The target is a CMP/dCMP-type deaminase domain-containing protein. Its binding site combines an extended stretch near the N-terminus with strand, loop and helix residues from much later in the chain.

Target sequence: MAAPSPFLFEKRKGQGKERQGVQIPVGPLMRHLSGDEEEKARGYFAKAAEAASKSACERAKCGSVIVKEDRVIGSGCNGPPQNLEEQRRCSNSKDAYHKKVTDKTCCVHAEQRAIMAALRENPGKIAGSTLYFVRLNNDGTQAPAGRPYCTICSKMALDAGIAEFVLWHEKGMAAYETGEYNALSFQYGE

The starting design, a 66-residue minibinder: QTRTVGELTDADLARYLDSLKARIELGHAEGTRPPIRALGLTEDDLKNYDRNDPASRQRMIDKLRQ

Computed backbone of the complex, before any changes:
């Protein structure tokens, strides 16, 4: 269909120079996993899902594993601190808290627990590692991931030296460099 | 961490193009910054891009540098 507007709109500026000035992100960038990487990721998502199945969270069961040199070096699921029932606050309205209360959620995230486990159980291995994250559907199957959103988890992962976050989106698996994941999380909803 | 297209090597642009193609494959093209139209590209350009074909890669780089 080659029916442009009656006015045959044209580009407004000189070609080449205009695009040469366009800013693009630099550094390691998100990639779509295939082949052997995809096959290994399936295995690690299965281990993350197993961790998620143990979650005490009443809203969404999440699991995470951290991998270095083809070994899981830490894993975790979300839930109230120490899985203590007295630390559960899921029924409280966030509006009931004073605005200075930071992080009005009660659950420690699966990623946070995996990071703590990796630092405790495999000190020195977490730099350069890869974090896998999954949320389960109510029937226990893996749910497709949405776009990156957790600034708390990605800040911790950056400080710990984790190199990549891997998510299984509806159309395929993506590995995000941790810095890019953090930037995308701050841009969520834009 | 951004740089202008003019500041980057062909290798840097190829890595960026590979990431854009990944976004198309995953259905995340609408959230890219800058929008691919601002780069002089279409979604079809990225769907047709063959990262394993040097001629395809060079044609895409040439579009970015126009």
């Amino acid at each position: 269909m080659a029916a442009p507007s009656p006015f045959l709109f044209e580009k407004r500026k000189g070609q080449g120079k205009e695009r040469q000035g366009v800013q693009i992100p630099v550094g390691p960038l998100m990639r779509h996993l295939s082949g052997d990487e995809e096959e290994k990721a399936r295995g690690y998502f299965a281990k993350a899902a197993e961790a998620a199945s143990k979650s005490a969270c009443e809203r969404a069961k999440c699991g995470s594993v951290i991998v270095k040199e083809d070994r899981v070096i830490g894993s975790g699921c979300n839930g109230p601190p120490q899985n203590l029932e007295e630390q559960r606050r899921c029924s409280n309205s966030k509006d009931a808290y004073h605005k200075k209360v930071t992080d009005k959620t009660c659950c420690v995230h699966a990623e946070q627990r995996a990071i703590m486990a990796a630092l405790r159980e495999n000190p020195g291995k977490i730099a350069g590692s890869t974090l896998y994250f999954v949320r389960l559907n109510n029937d226990g199957t893996q749910a497709p991931a949405g776009r990156p959103y957790c600034t708390i988890c990605s800040k911790m992962a950056l400080d710990a030296g984790i190199a990549e976050f891997v998510l299984w989106h509806e159309k395929g698996m993506a590995a995000y460099e941790t810095g890019e994941y953090n930037a995308l999380s701050f841009q969520y909803g834009e | 961490q951004t740089r202008t297209v003019g500041e980057l090597t062909d290798a840097d642009l190829a890595r960026y193009l590979d990431s854009l193609k990944a976004r198309i494959e995953l259905g995340h093209a609408e959230g890219t910054r800058p929008p691919i139209r601002a780069l002089g590209l279409t979604e079809d350009d990225l769907k047709n891009y063959d990262r394993n074909d040097p001629a395809s890669r060079q044609r895409m780089i040439d579009k970015l540098r126009q």

The site runs from target Gln15 to His32, including a short strand at Gln23 to Pro25, and takes in a patch around Arg147, His169, Tyr176 and Glu180. All structures and binding effects described here are computed, and none is measured. Below, residues belong to the binder unless marked as the target's.

## Positions 26, 30 and 39

How do Leu26→Phe, Glu30→Asn and Leu39→Val together affect the starting design?

Predicted affinity is far lower. At the start, Leu26 in helix 1 rests against target Met30, His32, Gly172 and Ala174. In helix 2, Glu30 forms a salt bridge with target Arg147, and Leu39 contacts target Arg19 and Val22. The variant cannot be placed reliably, so the cause is unclear. The starting design remains the current lead.

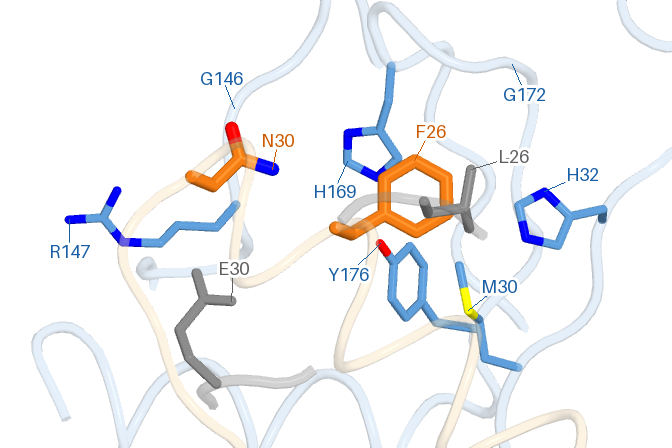
Leu26→Phe and Glu30→Asn near target Met30, His32 and Arg147, with old side chains gray, new ones orange and target residues blue. Here and below, any dashes link polar atoms that lie close in one sampled model; the text counts only contacts that most of the models share.

## Positions 2 and 8

What happens with Thr2→Asn in the binder's strand and Leu8→Ala in the following loop?

The calculation favors the pair, and this design becomes the current lead. Asn2 still lies against target Gln23 and Ile24 but lacks threonine's hydrogen bond to Gln23. Leu8 covers target Ile24 and Val26, whereas alanine only grazes Ile24. Asp12 now meets target Val26, and Leu39 loses its backbone bond to target Arg19. These changes, mostly losses, do not explain the gain.

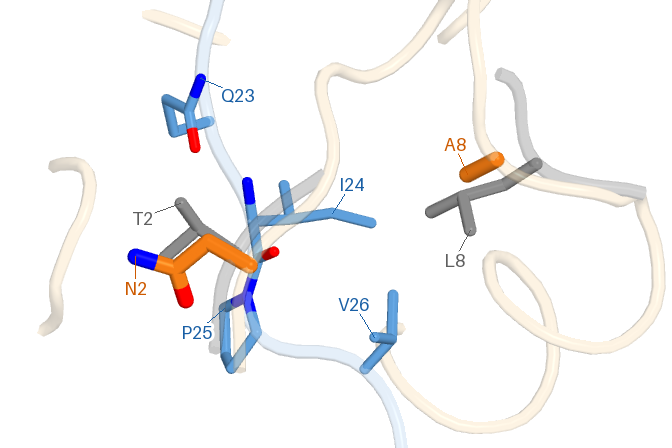
Thr2→Asn and Leu8→Ala beside target Gln23, Ile24 and Val26.

## Position 19

Does Ser19→Thr in helix 1 help or hurt?

It is expected to hurt. Both residues touch target Leu29, but only serine hydrogen-bonds to the backbone of target Met30. Threonine's extra methyl group may keep its hydroxyl from lining up.

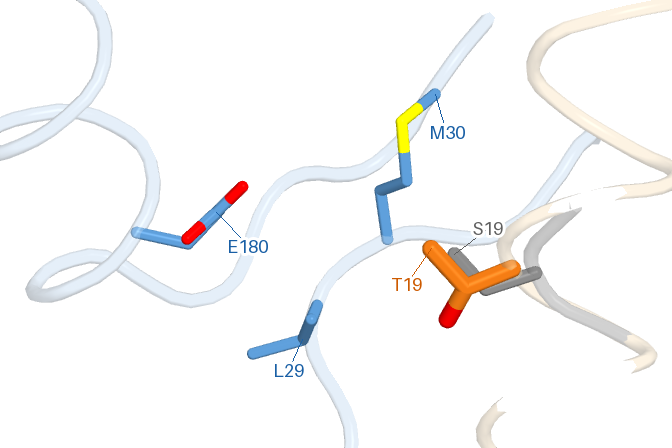
Ser19→Thr with target Leu29, Met30 and Glu180.

## Position 65

How does Arg65→Leu in helix 4 fare?

It is strongly disfavored by the calculation. Arg65 bonds through its backbone to target Gln20, as leucine could in principle. No trustworthy complex emerges for the variant, and the contacts leave the drop unexplained.

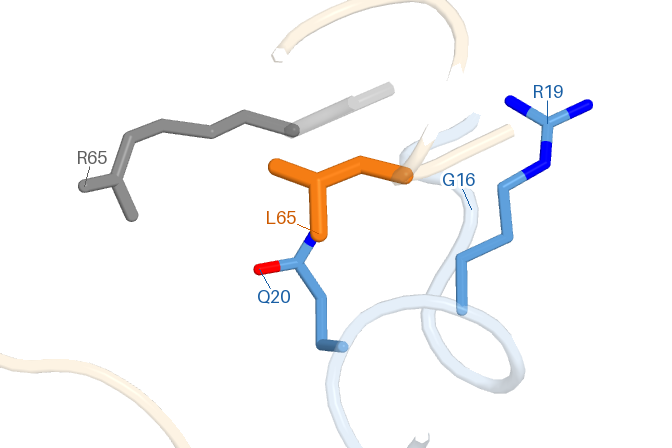
Arg65→Leu, overlaid on the earlier design's pose, near target Arg19 and Gln20.

## Position 26

What does Leu26→Val do on its own?

It lowers predicted affinity. Valine keeps target Met30 and picks up target His169, but gives up leucine's contacts with target His32, Gly172 and Ala174. Nearby, His28 shifts from target His169 to Met30 and Pro148. The shorter, β-branched side chain probably fills this pocket less well.

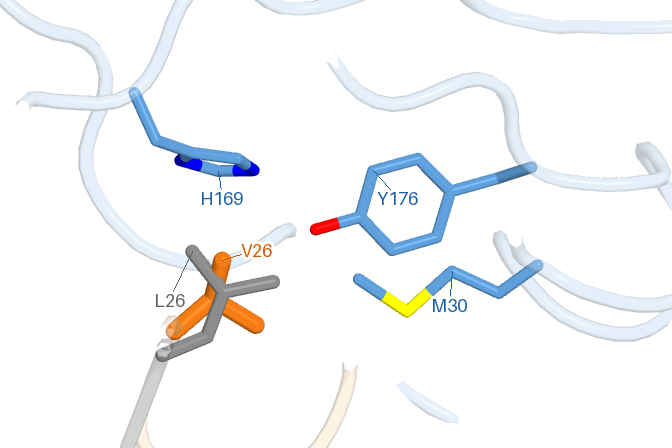
Leu26→Val, with the old binder overlaid on the new pose, beside target Met30, His169 and Tyr176.

## Position 3

What is the effect of Arg3→Asn in the strand?

The calculation disfavors it. Either residue pairs its backbone with target Ile24 and leans on target Val26, so the local contacts offer no reason. Farther away, Leu26 slips from target Gly172 and Ala174 toward His169, which may contribute.

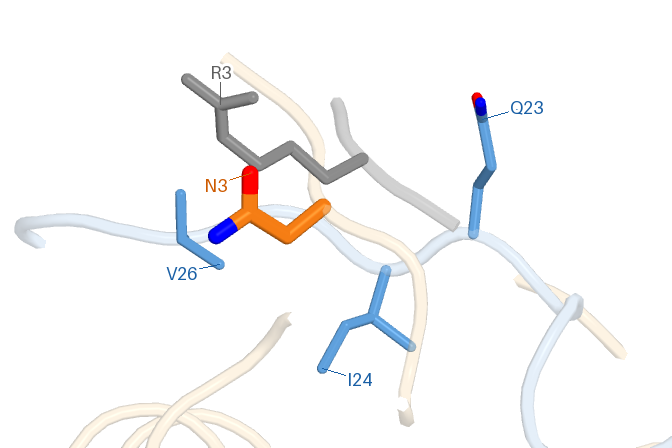
Arg3→Asn alongside target Gln23, Ile24 and Val26.

## Positions 5, 15 and 16

How does a design with Val5→Gln, Arg15→Tyr and Tyr16→Trp compare?

Its predicted affinity falls far below the current lead's. In the lead, loop residue Val5 makes backbone hydrogen bonds with target Gln20 and Val22. In helix 1, Arg15 brushes target Gly27 and Leu29, and Tyr16 covers target Ile24, Pro25 and Leu29. Larger side chains may crowd this surface, but without a dependable structure no single substitution can be blamed.

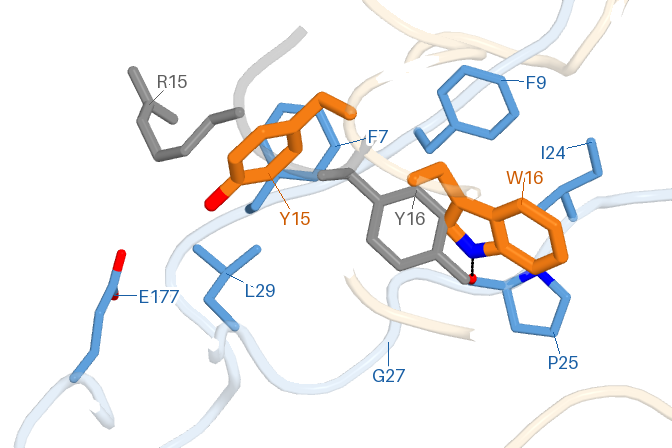
Tyr16→Trp and Arg15→Tyr near target Ile24, Pro25, Gly27 and Leu29.

## Positions 3, 19 and 34

What follows from combining Arg3→Ser, Ser19→Ile and Pro34→Trp?

The set is expected to hurt greatly, and its placement on the target is uncertain. Isoleucine has no hydroxyl to replace Ser19's bond to target Met30. Serine offers less surface than Arg3 to target Val26, and tryptophan adds bulk in helix 2, where Pro34 meets target Val22 and Ile24. Any of these could matter.

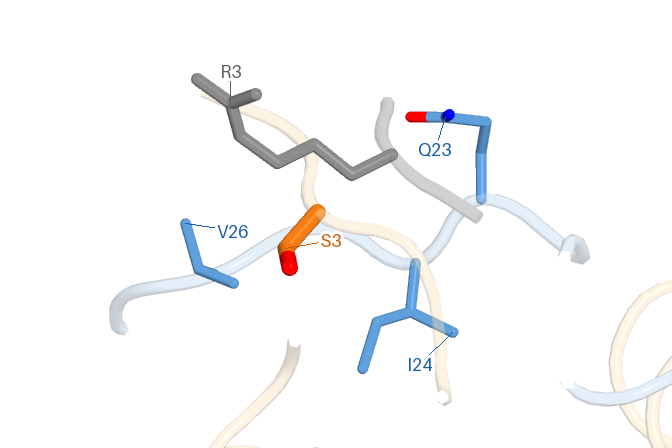
Arg3→Ser with target Gln23, Ile24 and Val26.

## Positions 28 and 33

Where do His28→Tyr and Arg33→Thr, both in helix 2, leave the design?

Predicted affinity is about the same, and the current lead stays. Tyr28 retains histidine's contacts with target Arg147 and His169 and adds a hydrogen bond to the latter. Thr33 gives up arginine's salt bridge to target Glu190 and only skims target Pro25. Gain and loss may cancel.

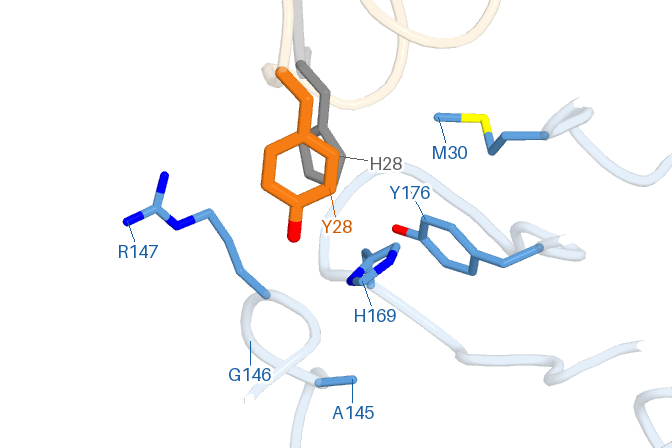
His28→Tyr among target Met30, Arg147, His169 and Tyr176.

## Position 31

How does the calculation treat Gly31→Glu in helix 2?

It favors the substitution, which joins the current lead. Glycine scarcely reaches target Glu190, while glutamate forms a salt bridge with target Arg147, a plausible source of the gain. Elsewhere, Leu39, Lys63 and Leu64 engage target Arg19, although Arg33 loses its salt bridge and Pro34 leaves target Val22 and Ile24.

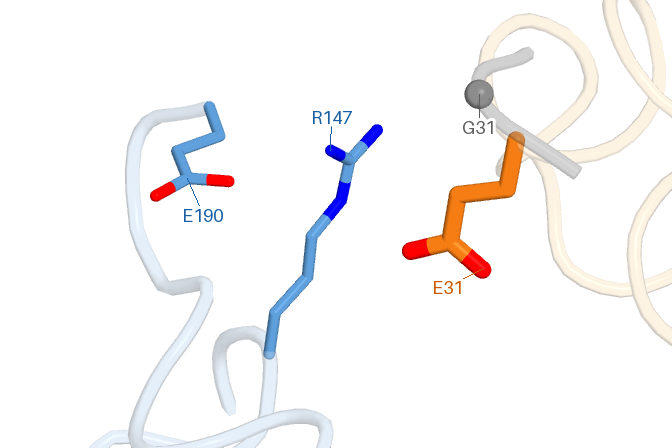
Gly31→Glu near target Arg147 and Glu190.

## Positions 5 and 39

What comes of Val5→Ile together with Leu39→Ala?

Predicted affinity is much lower. Ile5 preserves valine's backbone bonds and also reaches target Ile24. Ala39 keeps the backbone bond to target Arg19 but trades target Val22 for Phe9. Meanwhile, Tyr16 leaves target Leu29, and Leu64 releases target Arg19 and Gln20. These wider losses may outweigh the new packing.

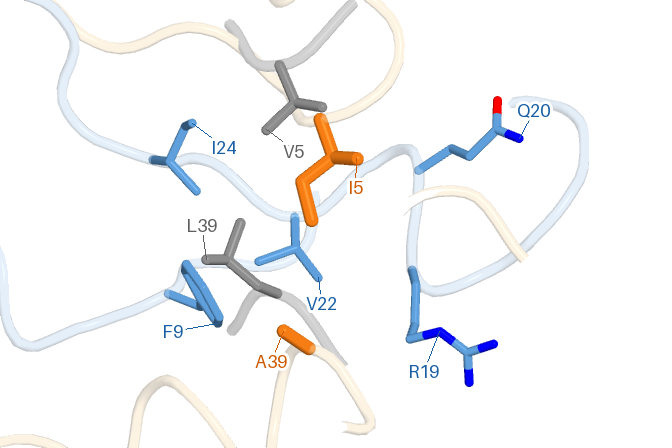
Val5→Ile and Leu39→Ala with target Phe9, Arg19, Val22 and Ile24.

## Positions 8 and 23

Are Ala8→Met and Arg23→Phe favored or disfavored?

The calculation heavily disfavors them. Met8 sits more fully on target Ile24 than alanine does. In helix 1, Phe23 keeps target Met30 and adds target Leu8, but cannot reproduce arginine's salt bridge with target Glu180. Losing that charge pair is a possible cause, though Thr4, Asp12 and Tyr16 also lose contacts.

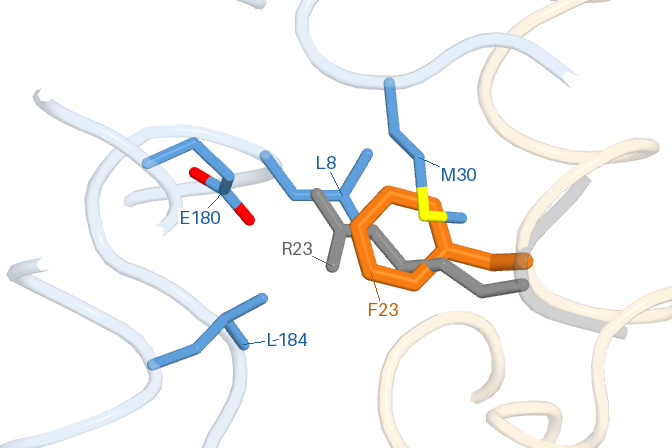
Arg23→Phe beside target Leu8, Met30 and Glu180.

## Positions 23 and 65

What about Arg23→Ser paired with Arg65→Met?

A large fall in affinity is predicted. Ser23 loses the bridge to target Glu180 and most of the contact with target Met30, while Met65 makes fuller contact with target Gln20 than arginine does. Both designs that remove Arg23 fare badly, which suggests its charge matters, although neither isolates it.

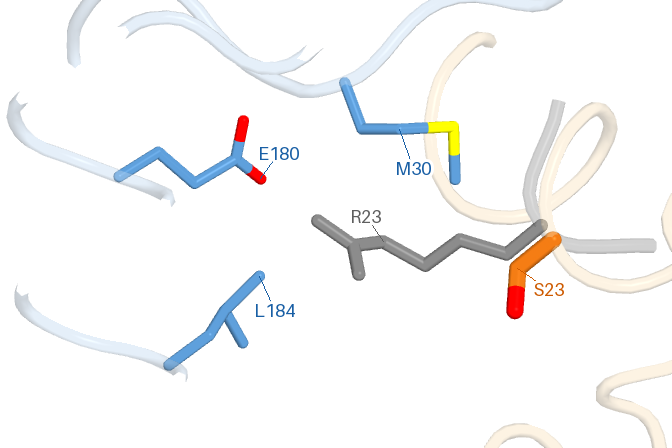
Arg23→Ser with target Met30, Glu180 and Leu184.

## Positions 2, 26 and 28

What results from Asn2→Thr, Leu26→Tyr and His28→Tyr?

Predicted affinity is higher, and all three pass into the current lead. Thr2 restores the hydrogen bond to target Gln23. Tyr26 keeps leucine's partners, extends to target His169, Lys171 and Met173, and hydrogen-bonds to target His32 and the Met173 backbone. Tyr28 exchanges target His169 for Met30, Arg147, Tyr176 and Leu184, with a hydrogen bond to Tyr176. A ring tipped with a hydroxyl seems to suit this partly polar patch, but the credit cannot be divided among the substitutions.

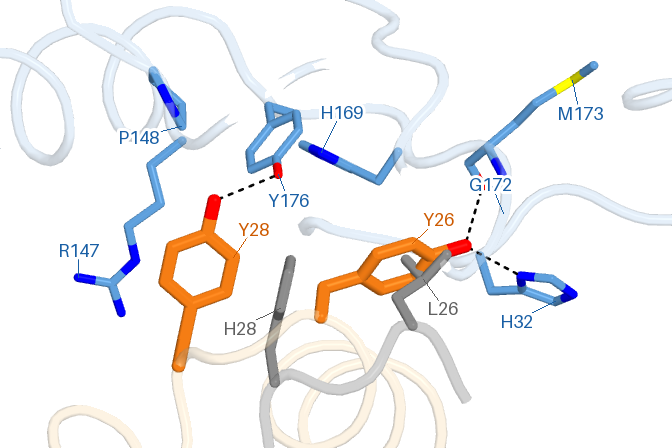
Leu26→Tyr and His28→Tyr among target His32, Arg147, His169, Met173 and Tyr176.

## Positions 5, 19 and 26

How do Val5→Ile, Ser19→Trp and Tyr26→Leu perform together?

They are expected to hurt badly, so the current lead stands. Ile5 again reaches target Ile24. Trp19 spreads over target Pro25, Leu29 and Met30 and bonds to target Glu180, but loses serine's bond to the Met30 backbone. Leu26 retains only target His169 from tyrosine's broad network. The losses at positions 19 and 26 may both contribute.

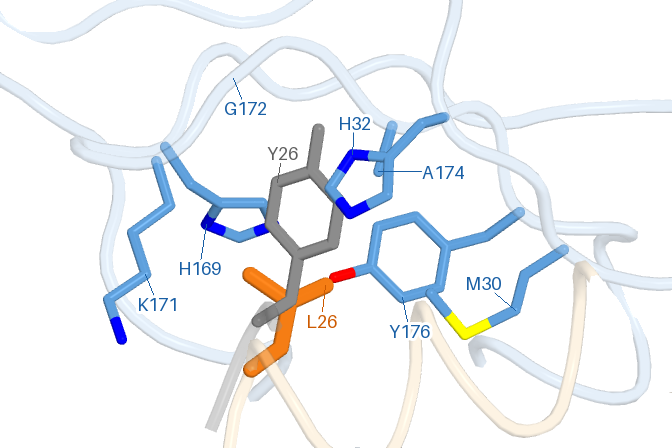
Tyr26→Leu near target Met30, His32, His169 and Ala174.

## What the target wants

The best design overall carries Leu8→Ala, Leu26→Tyr, His28→Tyr and Gly31→Glu, and its predicted affinity is far higher than the starting design's.

Its sequence: QTRTVGEATDADLARYLDSLKARIEYGYAEETRPPIRALGLTEDDLKNYDRNDPASRQRMIDKLRQ

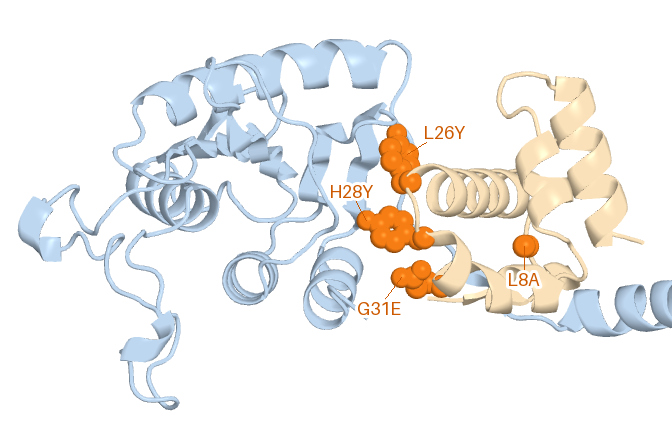
The whole final complex, with the target pale blue, the binder pale orange and side chains that differ from the start as orange spheres.

The predictions favor a binder whose first six residues run along target Gln20 to Val26, held by backbone hydrogen bonds, with arginine preferred to asparagine at position 3. Helix 1 supplies aromatic Tyr16 for the hydrophobic surface at target Ile24 and Leu29, small Ser19 for the target Met30 backbone, and positive Arg23 for target Glu180. Tyrosines at 26 and 28 combine packing with hydrogen bonds around target His32 and Tyr176, and a negative side chain at 31 pairs with target Arg147.

The calculation disfavors β-branched threonine at 19 and valine at 26, as well as leucine at 65. Replacing Val5, Arg23 or Leu39 also looks risky, though that evidence comes only from combined substitutions.